The binder covered a mostly helical face of a carrier domain-containing protein from Burkholderiales. This surface held a hydrophobic strip of leucine, methionine and phenylalanine, bordered by acidic side chains and by loops bearing arginines.

Target sequence: MSTTTFEAVADLLNTKFDVPRENIQLQAELQSLGLDSLMLMEFVFAVEDKFAVRIPEENLDPRQAHLTLADLCRAVDGCQAPGATLAAAA

Starting binder, an 86-residue minibinder: SSPEKRILERYERFKNFLEREIRALQEMIEEIKNDPDMDPETKEEMIRDAEEEIEKVKRLEEEVYERFKERLEEVGLEEELEEELQ

Nothing was measured in a lab; every structure and every effect came from computational prediction. Mutations always refer to the binder, and the starting design served as the first lead.

## Candidate 1

Here R13→Q + E21→D lowered predicted binding, and the lead stood. On binder helix 1, R13 had formed a salt bridge with target E48 and a hydrogen bond to the I55 backbone, while E21 lay against target R63. The mutant had no reliable pose. Glutamine cannot form that salt bridge, a possible cause, though the mutations were not separated.

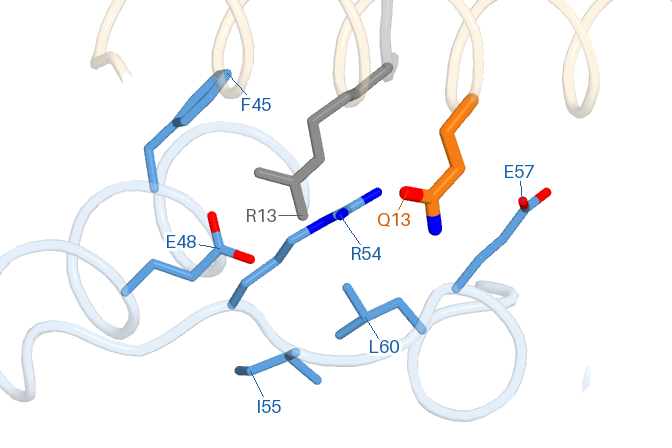
R13→Q near target E48, R54 and I55, with the old side chain gray, the new one orange and target residues blue. In every panel, a dashed line is a polar contact in that particular model; the discussion ignores those that don't recur across predictions.

## Candidate 2

Status of F17→Y: predicted affinity matched the current lead, which stayed. Binder F17, on helix 1, had packed against target M41, L60, D61 and P62. In a shifted pose, tyrosine lay against target E57, E58 and D61, hydrogen-bonding to D61. The hydroxyl apparently traded hydrophobic contact for polar contact without net gain.

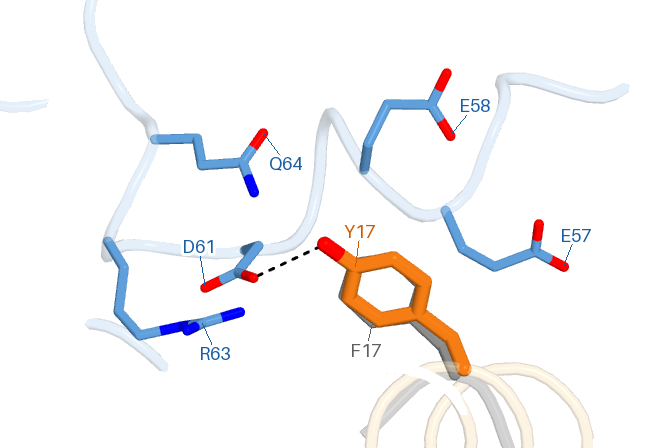
F17→Y near target E57, E58 and D61, with the old binder laid onto the new pose.

## Candidate 3

Following R10→K + R20→T + L60→I, the binder was predicted to bind more weakly and was set aside. Binder R10 had rested on target F45 and paired with D49, R20 had grazed target E57, and L60, on helix 2, had packed against target S37. With no dependable pose, the loss could not be traced to one mutation.

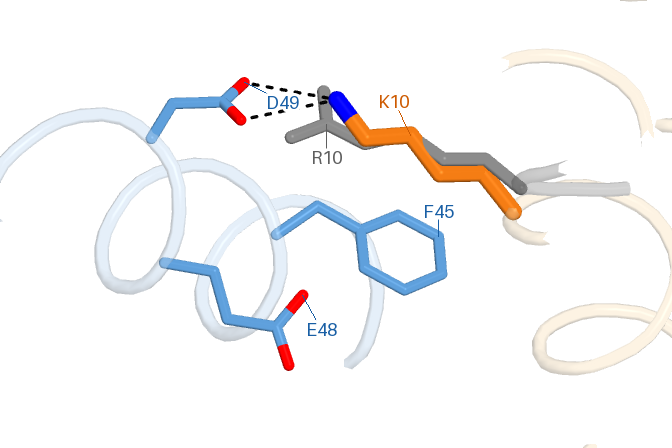
R10→K near target F45, E48 and D49.

## Candidate 4

Modeled next was R13→K + F14→L + R71→E, which appeared to leave binding unaffected, so the lead remained. Binder K13 kept the salt bridge to target E48, L14 still covered target L38, M41 and F45, and E71 gave up a faint contact with target E42. As the pose shifted, binder R6 paired with target E48 and D49 while R10 lost D49. Preserving charge at 13 and hydrophobicity at 14 may have sufficed.

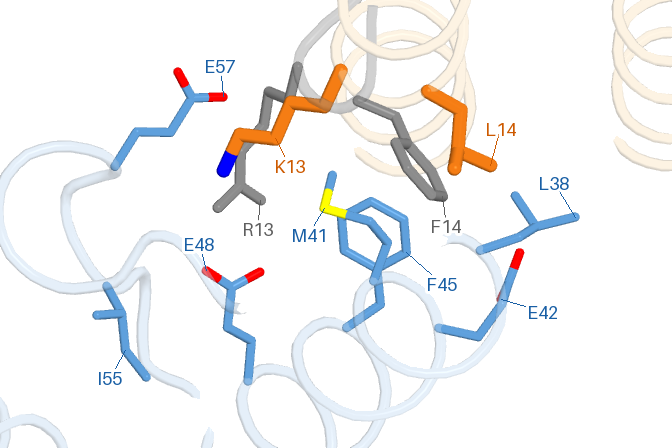
R13→K + F14→L near target L38, M41, F45 and E48.

## Candidate 5

Here L60→Q raised predicted binding and gave a new lead. Binder position 60 moved its contact from target S37 to L38. A polar amide plausibly suited this edge of the hydrophobic strip better than leucine, although packing alone did not explain the gain.

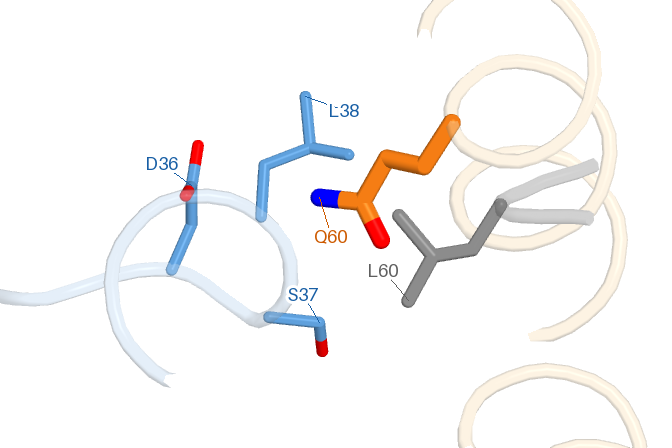
L60→Q near target D36, S37 and L38.

## Candidate 6

Status of R13→H + R20→L: predicted affinity fell far below the current lead, and both were dropped. Binder R13 had bridged target E48 and E57, and R20 had also paired with E57. No trustworthy pose emerged, perhaps because mostly neutral histidine and nonpolar leucine left those acids without partners.

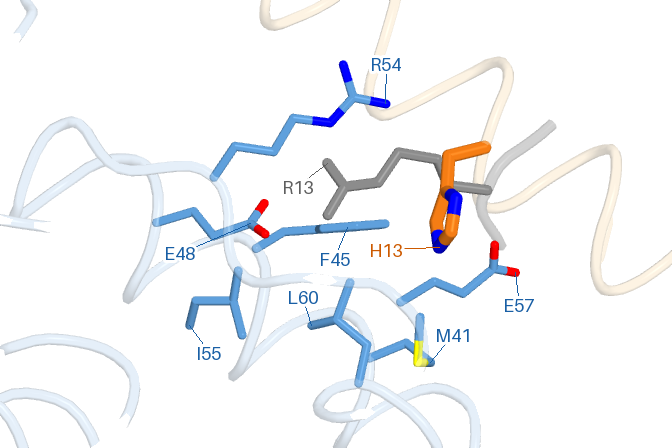
R13→H near target E48, R54 and E57.

## Candidate 7

Following R13→W + E21→R, expected binding was weaker, and the lead held. Tryptophan removed the charge facing target E48 and E57, while arginine replaced a glutamate that had hydrogen-bonded to target S37. The complex could not be placed reliably. Every candidate so far that neutralized binder position 13 had lost ground, though always alongside another mutation.

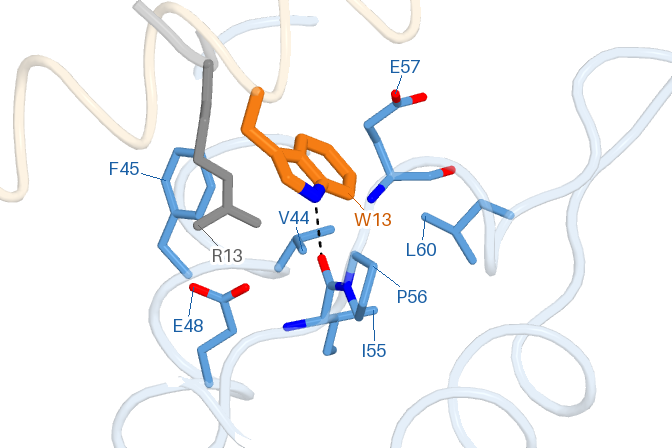
R13→W near target F45, E48 and E57.

## Candidate 8

The model of A24→E + E27→W showed essentially unaffected binding, and neither was kept. On binder helix 1, A24 had packed against target R63, and E27 had formed a salt bridge with it. E24 only brushed target P62 and R63, and W27 made no lasting contact, suggesting that this peripheral bridge was dispensable.

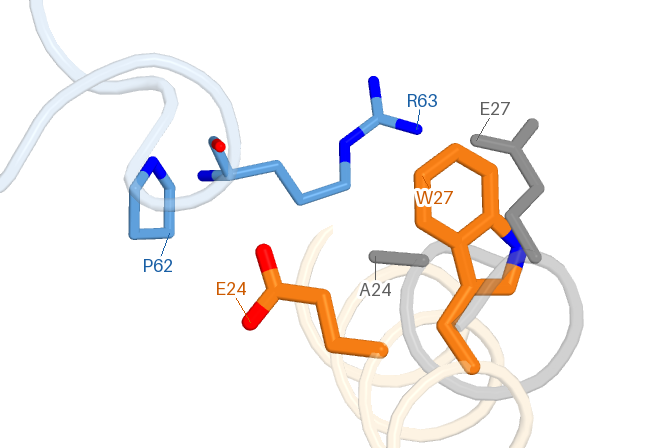
A24→E + E27→W near target P62 and R63.

## Candidate 9

Here E9→Q + V64→M reduced predicted binding and was discarded. Binder E9 had paired with target R54, and V64, on helix 2, had lightly touched target L38. No pose was convincing. Either the lost charge or crowding by the longer methionine could have been responsible.

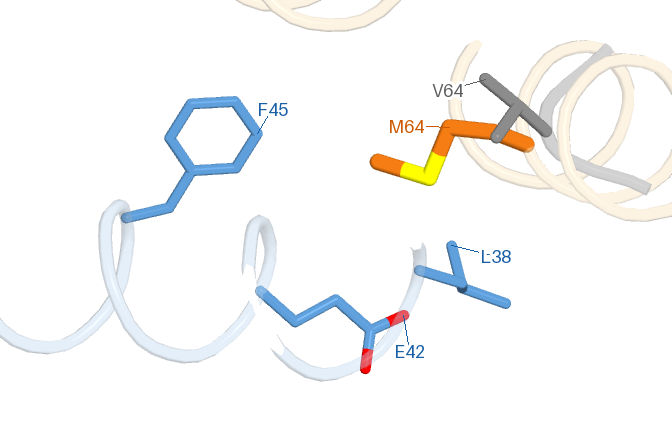
V64→M near target L38, E42 and F45.

## Candidate 10

Status of R10→K + E63→K: computed affinity diminished versus the current lead, which stayed. Binder R10 had lain on target F45 and bridged E48 and D49, whereas binder E63 only skimmed target L38. Both candidates with K10 now lacked a reliable pose, hinting that charge alone could not replace arginine's flat, hydrogen-bonding head group.

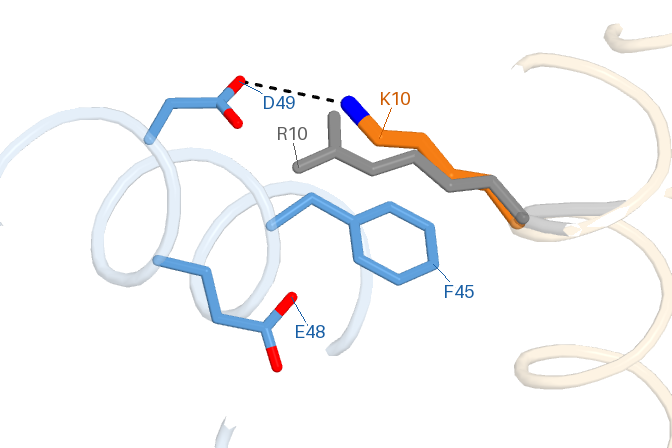
R10→K beside target F45, E48 and D49.

## Candidate 11

Following E9→D + F14→A, the binder was predicted to bind more strongly and became the current lead. Binder D9 kept the salt bridge to target R54. F14 had spanned target L38, M41, E42 and F45, while alanine touched only F45, and binder Q60 gained a hydrogen bond to target D36. Less bulk may have let the helices settle better, but neither mutation was tested alone.

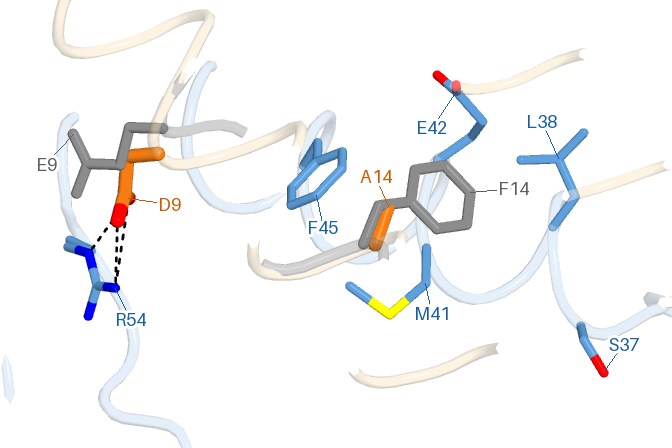
E9→D + F14→A near target L38, M41, F45 and R54.

## Candidate 12

Modeled in this case was R10→Q + E21→D, which appeared to impair binding and was not kept. Binder Q10 stayed on target F45, but its links to E48 and D49 were hydrogen bonds instead of salt bridges. D21 still bonded to target S37, while binder L18 lost S37 and Q60 lost target D36. Weaker electrostatics or loosening at that edge could explain the decline.

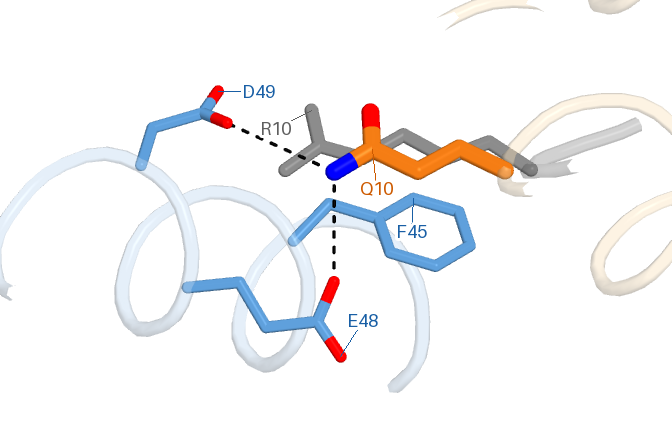
R10→Q near target F45, E48 and D49.

## Candidate 13

Here R10→Q + R20→A lowered predicted binding, leaving the lead unchanged. Binder Q10 again hydrogen-bonded to target E48 and D49, and A20 gave up the salt bridge to target E57, just grazing R63. Binder F68 gained contact with target F45, apparently too little to offset the lost ion pairs.

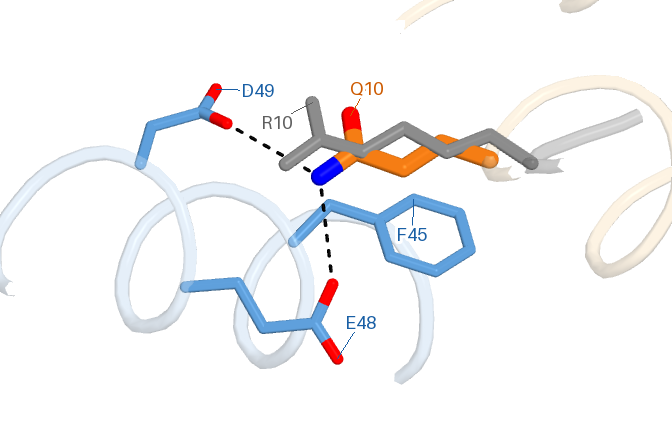
R10→Q beside target F45, E48 and D49.

## Candidate 14

Status of R10→Q + R20→A + V64→A: predicted affinity improved greatly, and all three were carried forward. Only V64→A distinguished this candidate from the previous one, so it made the difference in this background. Binder A64 packed against target L38, which valine had only grazed. Binder Q60 exchanged its hydrogen bond to target D36 for bonds to the S37 and L38 backbone, and Q10 kept target F45 and D49. The smaller side chain probably let helix 2 seat more closely.

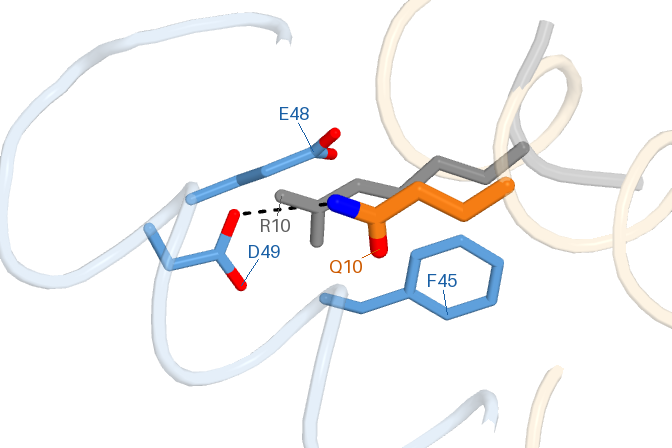
R10→Q with target F45, E48 and D49.

## Candidate 15

Following A14→K + L18→F, modeled binding was weaker, and the lead remained. Binder K14 left target F45 for M41 and a salt bridge with E42. F18 kept target L38 but lost S37, and binder F17, E21 and Q60 also shed contacts. Added bulk on helix 1 seemed to disturb the fit more than the new ion pair helped.

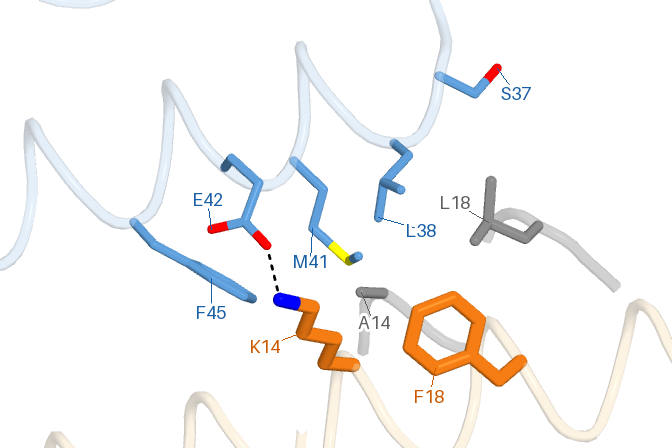
A14→K + L18→F near target S37, L38, M41, E42 and F45.

## Candidate 16

The model of E21→N + Q60→R indicated impaired binding, so both were dropped. Binder N21 lost the hydrogen bond to target S37. R60 gained a salt bridge with target D36 but lacked glutamine's bonds to the S37 and L38 backbone. Those well-aligned hydrogen bonds may have been worth more than the charge pair.

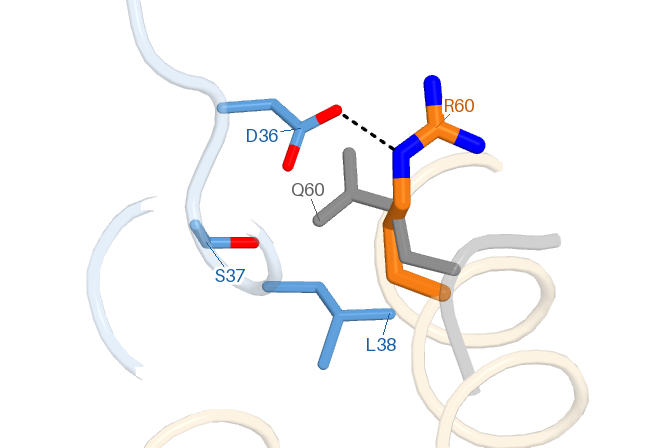
Q60→R near target D36, S37 and L38.

## Candidate 17

Here S1→G + R23→E + R67→L kept predicted binding steady and was not adopted. Binder position 1 stayed off the target, and E23 gained a salt bridge with target R63. On helix 2, L67 only brushed target E42, much as arginine had. Binder Q10 lost its bond to target D49, so gains and losses may have canceled.

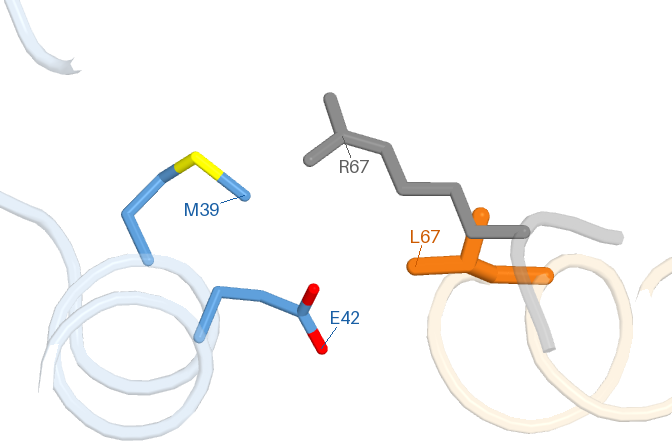
R67→L near target M39 and E42.

## Candidate 18

Status of Q10→Y + F17→I: predicted affinity dropped sharply, and the lead held. Binder Y10 stayed on target F45 but lost the hydrogen bond to D49. F17 had reached target S37, M41, P62 and R63, whereas isoleucine touched only M41, and binder Q60 lost its bonds to the target backbone. A branched side chain probably could not span that surface, though Y10 may have shared the cost.

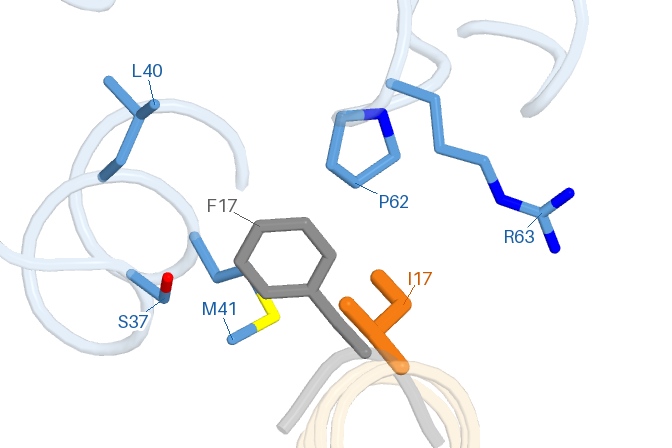
F17→I near target S37, M41, P62 and R63.

## Candidate 19

Following E45→R + R67→L, the binder was predicted to bind more strongly, and both were kept. Binder position 45, on helix 2, made no lasting target contact before or after. L67 now packed against target E42, and binder R71 gained a salt bridge to it. R67→L had brought no gain with other partners in candidate 17, so R45 may have helped indirectly, perhaps through overall charge; the contacts did not settle this.

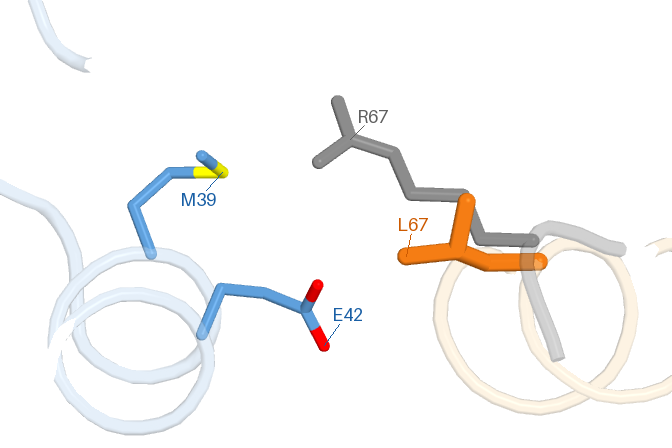
R67→L beside target M39 and E42.

## What the predictions favor

Candidate 19 was the best design overall, with a confidently modeled interface and far better predicted binding than the start. It carried E9→D + R10→Q + F14→A + R20→A + E45→R + L60→Q + V64→A + R67→L.

Final sequence: SSPEKRILDQYERAKNFLEAEIRALQEMIEEIKNDPDMDPETKERMIRDAEEEIEKVKRQEEEAYELFKERLEEVGLEEELEEELQ

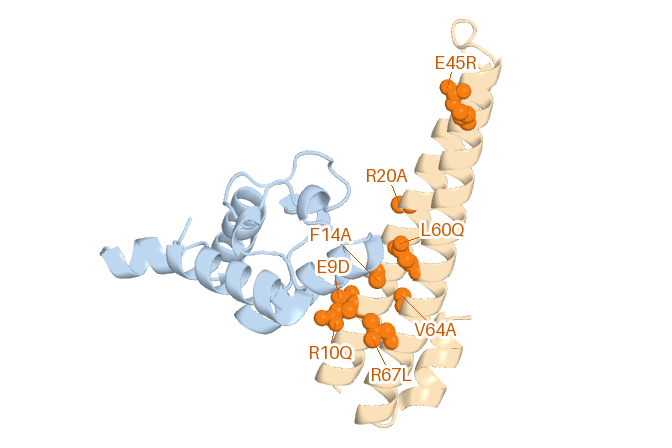
The final complex, with the target pale blue, the binder pale orange and side chains that differ from the start as orange spheres.

The predictions favored a close fit over target L38, M41 and F45. The binder supplied this through an aromatic ring at 17, hydrophobic L18 and F68, and small alanines at 14 and 64. At the edge of the strip, glutamine at binder position 60 hydrogen-bonded to the backbone of target S37 and L38.

Around that core, they favored a positive residue at binder position 13 facing target E48, and an acid at 9 facing target R54. Binder R6 and Q10 engaged target D49, while L67 and R71 met target E42. Q10 came out ahead only in the company of A64.

Changes to avoid, all judged from combined mutations, were neutralizing binder position 13, placing lysine or tyrosine at 10, replacing the ring at 17 with isoleucine, enlarging 18 or 64, and putting long basic side chains at 14 or 60. An extra salt bridge did not reliably improve predicted binding, particularly when it came at the cost of packing or backbone hydrogen bonds.